# Design review: a nanobody against Dyella CheW

The starting design was a 123-residue nanobody: EVQLVESGGGLVQPGGSLRLSCAASGFTISRGAMSWVRQAPGKGLEWIGTIILRGITFYNPSLKSLVTISRDNSKNTLYLQMNSLRAEDTATYYCAAGKYFSAGVFEGNYDYWGQGTTVTVSS

Its target was the chemotaxis protein CheW from Dyella: MSDTPDTLRTRYLTLILGDDLYAVPLGAVKEIRGSCASVALEGVPPYVVGRLDQPGVAAPVVDLRRRLDMPQAHAGAPSVHVLLERGKRPLVVRADAVADVVDLGIPDEPGTTEGPDARADLAWLRGAAAAADRMVLMLDVDQLVAPADRAAVDAAIAADRARAA

All structures and binding changes here were computed from predicted complexes, not measured. Numbering is sequential along each chain rather than by an antibody scheme.

The nanobody's CDR3 lay along a CheW strand, with K99, F101 and A103 making backbone hydrogen bonds to target A130, A128 and R126. CDR2 supplied hydrophobic packing: L53 rested on target M135 and L137, while I56 and F58 covered target L122 and L125. Each variant was made from and compared with the template, the best design so far.

## F106->I

Computed binding was essentially unchanged by F106->I in CDR3, and the mutation was not kept. The phenylalanine had rested on target P116, whereas isoleucine found no lasting contact, suggesting that this ring packing contributed little.

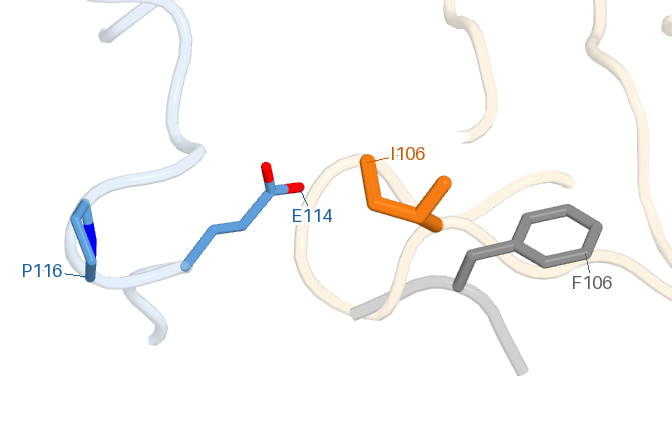
F106->I near target E114 and P116, with the old side chain gray, the new one orange and target residues blue. These views use one predicted model apiece and draw its polar contacts as dashes; the text counts only contacts that most of the models share.

## F101->T

The CDR3 variant F101->T underperformed in silico. F101 had shared a backbone hydrogen bond with target A128, but the threonine variant could not be placed reliably, leaving the cause uncertain.

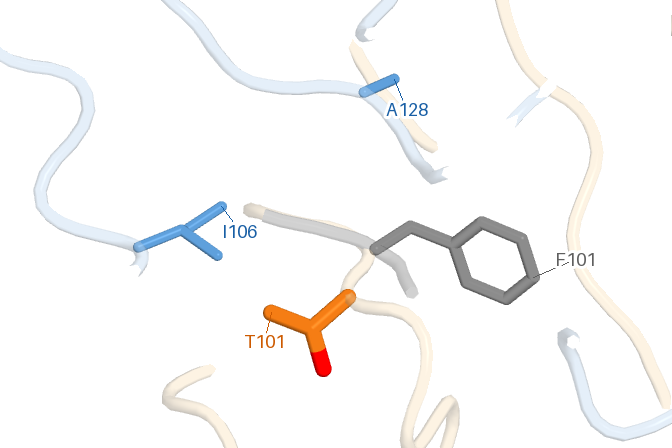
F101->T beside target I106 and A128.

## K99->R

With K99->R in CDR3, the modelled interaction got stronger, and this variant became the template. Arginine kept lysine's packing and backbone hydrogen bond with target A130, so the contacts did not explain the gain.

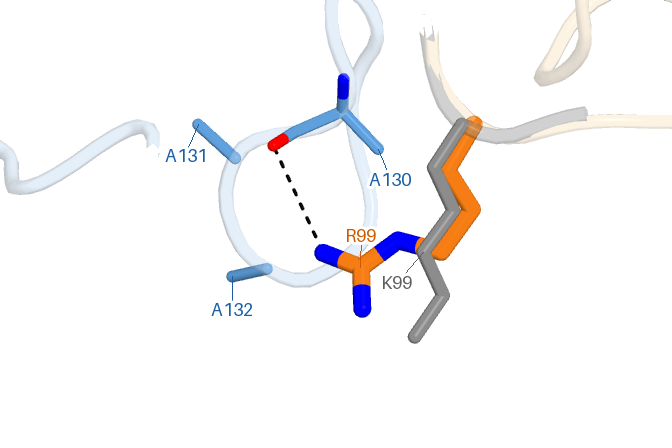
K99->R beside target A130, A131 and A132.

## L53->I

Computed binding went down with L53->I in CDR2. Isoleucine still packed against target M135 and L137 and also reached D20, while binder R31 came near the like-charged target R134, as in the starting design. Either that repulsion or isoleucine's different branching may have been the cost.

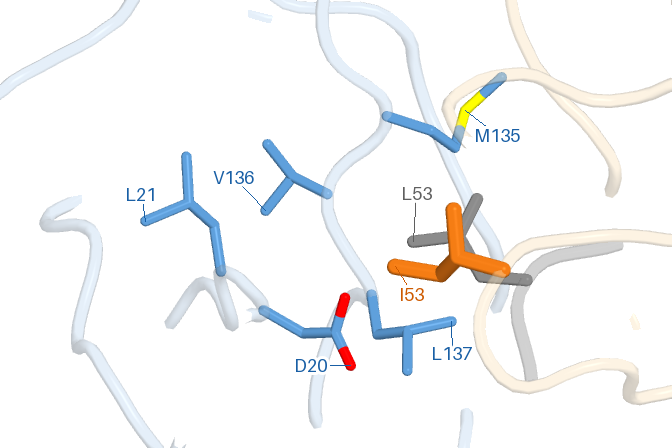
L53->I among target D20, L21, M135, V136 and L137.

## G104->H

G104->H in CDR3 outperformed the template in silico and was carried forward alongside R99. In the template, glycine had only grazed target T112, E114, G115 and R126. Histidine packed against target R126 and hydrogen-bonded to D140. Its polar ring plausibly suited this charged patch, reaching partners that glycine could not.

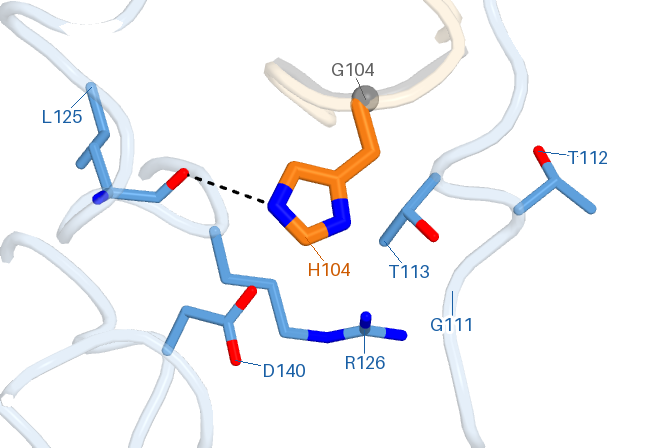
G104->H with target T112, L125, R126 and D140.

## F101->V

F101->V was expected to be a much weaker binder. The backbone bond to target A128 survived, but binder H104 lost its contacts with target R126 and D140. Valine and threonine are both small and beta-branched, so phenylalanine's bulk or backbone preference may have supported the shape of CDR3.

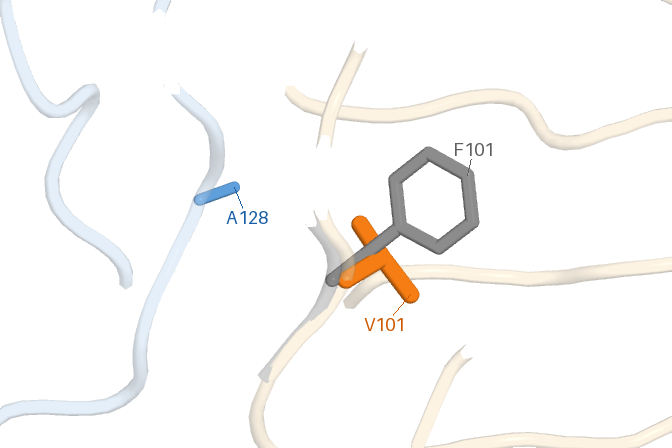
F101->V beside target A128.

## S30->I

S30->I in CDR1 left computed binding about level and was not retained. Both side chains merely brushed target M135. Binder L53 gained packing on target V136, with no evident benefit.

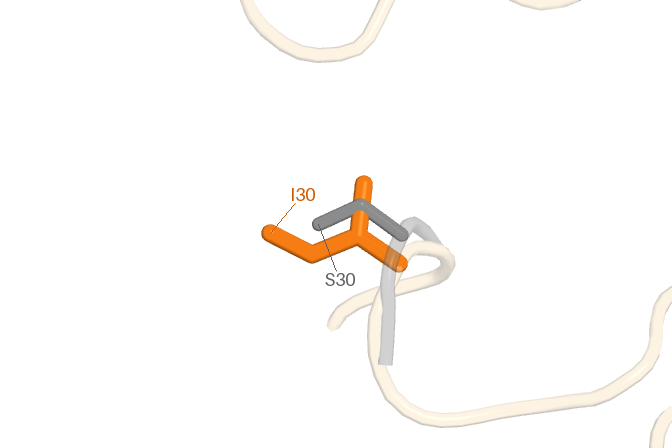
S30->I, with no target residue close enough to draw.

## R54->K

The modelled interaction held steady with R54->K in CDR2, so arginine stayed. It had hydrogen-bonded to target Y22 and the L68 backbone. Lysine instead packed against target D20 and formed a salt bridge with it, keeping the L137 contact, while binder I56 came off target L122. The gains and losses apparently balanced.

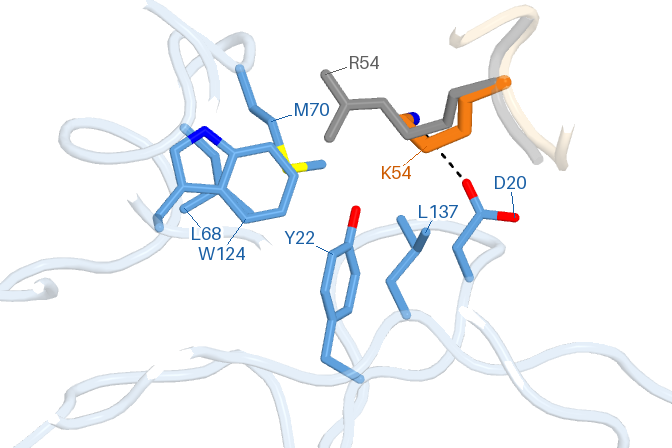
R54->K among target D20, Y22, L68 and L137.

## S102->N

S102->N in CDR3 performed like the template in silico and was set aside. Asparagine, like serine, only skimmed target R126 and G127. New packing between binder F106 and target D117 brought no clear advantage.

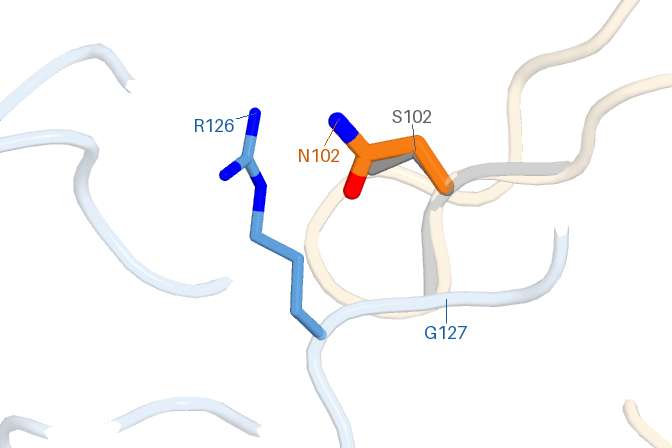
S102->N beside target R126 and G127.

## L53->W

Computed binding fell sharply with L53->W. Leucine had fitted against target M135 and L137, but the tryptophan variant had no dependable predicted arrangement. The indole may have been too large for that site.

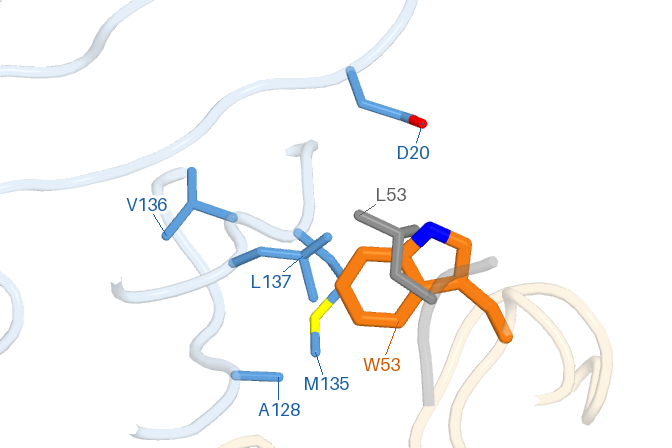
L53->W with target D20, A128, M135, V136 and L137.

## L53->F

L53->F made the modelled interaction far weaker. Again, leucine's packing on target M135 and L137 gave way to an uncertain placement. Both aromatic results suggested limited room, though no reliable structure confirmed a clash.

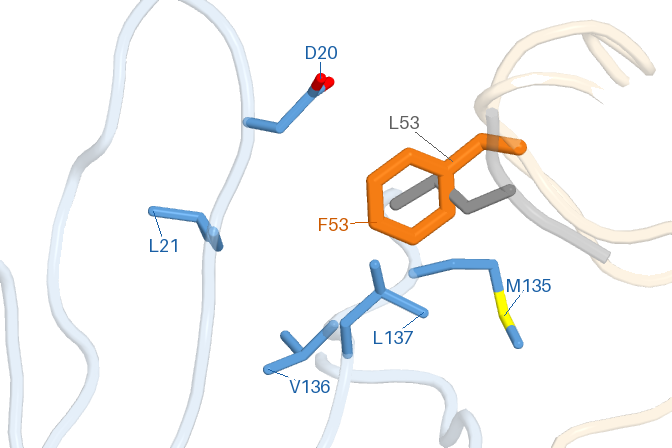
L53->F near target D20, L21, M135, V136 and L137.

## R99->Y

R99->Y underperformed the template in silico. Tyrosine preserved the backbone bond and packing with target A130, so these contacts again failed to account for the preference for arginine. Positive charge alone could not explain it either, since lysine also carried one.

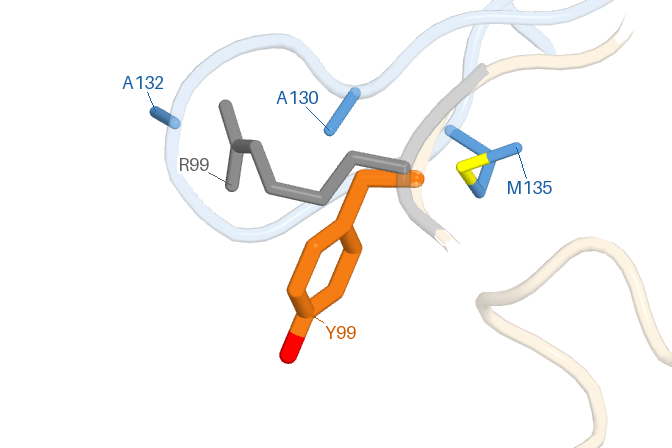
R99->Y beside target A130, A132 and M135.

## S102->G

S102->G lowered computed binding. Position 102 stayed in marginal contact with target R126 and G127, but binder H104 exchanged its target R126 and D140 contacts for a hydrogen bond to the L122 backbone. Glycine's flexibility may have let the loop settle differently.

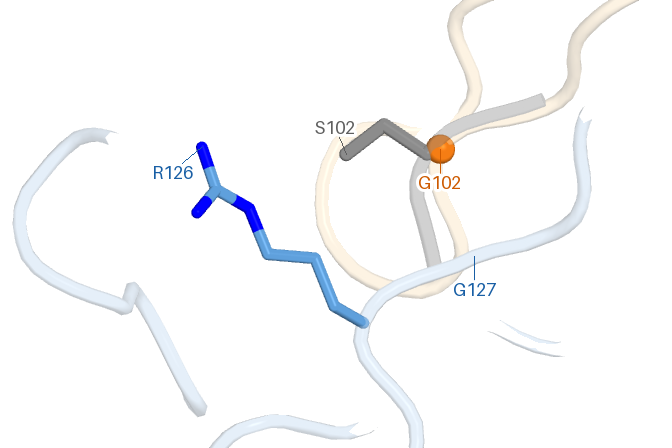
S102->G next to target R126 and G127.

## Y100->R

A weaker binder was predicted for Y100->R in CDR3. Tyrosine had packed against target I106, A129 and M138. Arginine kept the first two and hydrogen-bonded to the target G105 backbone, but lost M138. This nonpolar patch seemed to suit a ring better than a flexible, charged chain.

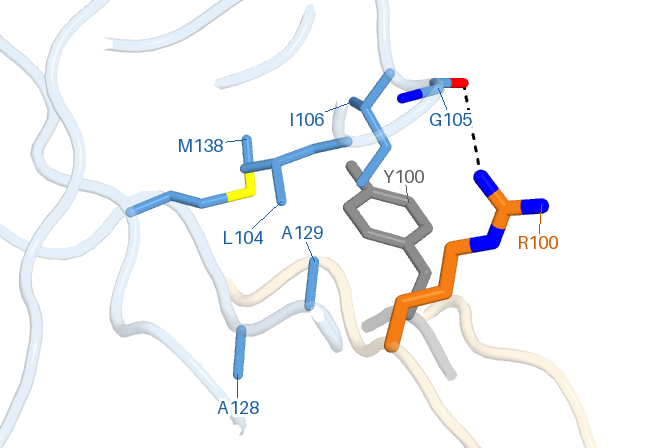
Y100->R among target G105, I106, A129 and M138.

## L53->D

The modelled interaction got weaker with L53->D. Aspartate retained target L137 but lost M135 and brought a negative charge close to target D20. Repulsion and lost hydrophobic contact probably outweighed the new packing of binder I52 on target L137 and binder H104 on target T112.

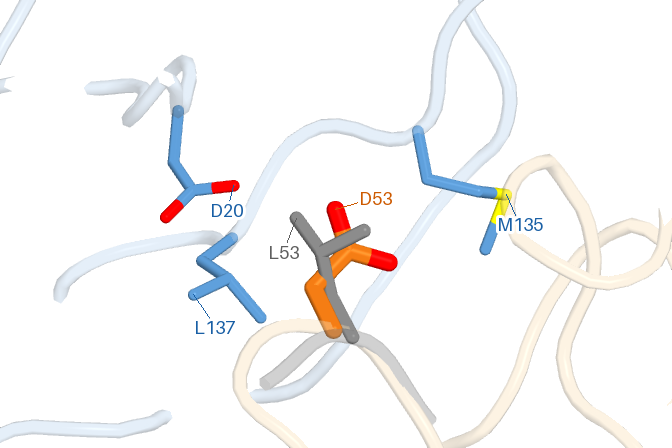
L53->D with target D20, M135 and L137.

## S102->W

Computed binding went up with S102->W, which became the template. Where serine had hardly touched CheW, tryptophan packed against target loop residues I106, D108, E109 and P110 and strand residues R126 and M138. Binder Y100 also gained target P107, and binder V105 and E107 both met target P110. H104 lost its contacts with target R126 and D140, but the broader packing around the indole apparently more than compensated.

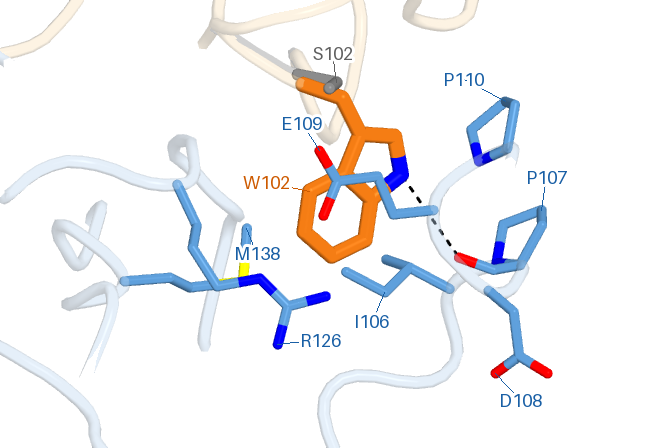
S102->W among target I106, P107, D108, E109, P110, R126 and M138.

## K99->R, G104->H and S102->W together

The best design overall carried these three mutations: EVQLVESGGGLVQPGGSLRLSCAASGFTISRGAMSWVRQAPGKGLEWIGTIILRGITFYNPSLKSLVTISRDNSKNTLYLQMNSLRAEDTATYYCAAGRYFWAHVFEGNYDYWGQGTTVTVSS

It was expected to be a far stronger binder than the starting design, and its interface was predicted with confidence. In this complex, R99 also hydrogen-bonded to the target G105 backbone and H104 to the target L125 backbone, while framework K64 formed a salt bridge with target D117.

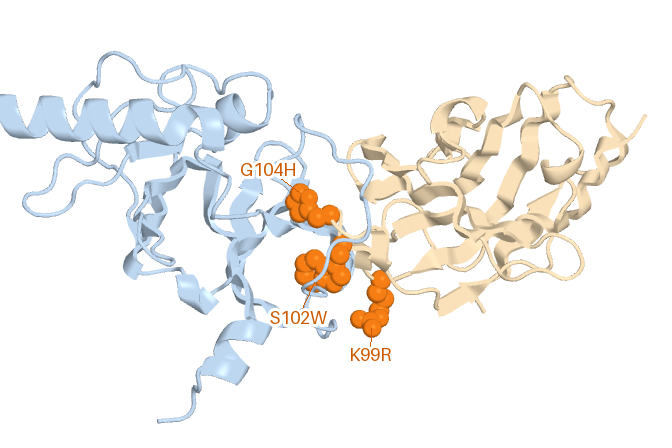
The final complex, with CheW pale blue, the nanobody pale orange and the mutated side chains R99, W102 and H104 as orange spheres.

## What the predictions favored

The favored designs paired the backbone of binder positions 99, 101 and 103 with the CheW strand from R126 to A130, while I52, L53, I56 and F58 covered the neighboring hydrophobic surface. Within CDR3, the predictions preferred arginine at 99, aromatic residues at 100 and 101, tryptophan at 102 to reach the target's I106 to P110 loop, and histidine over glycine at 104, although that choice was not retested alongside W102.

At binder position 53, they favored leucine against target M135 and L137 over every alternative tried. The changes to avoid most were aromatic rings there and valine at 101, followed by isoleucine or aspartate at 53, tyrosine at 99, arginine at 100, threonine at 101 and glycine at 102. Positions 30, 54 and 106 each tolerated the one substitution tested, with no predicted gain.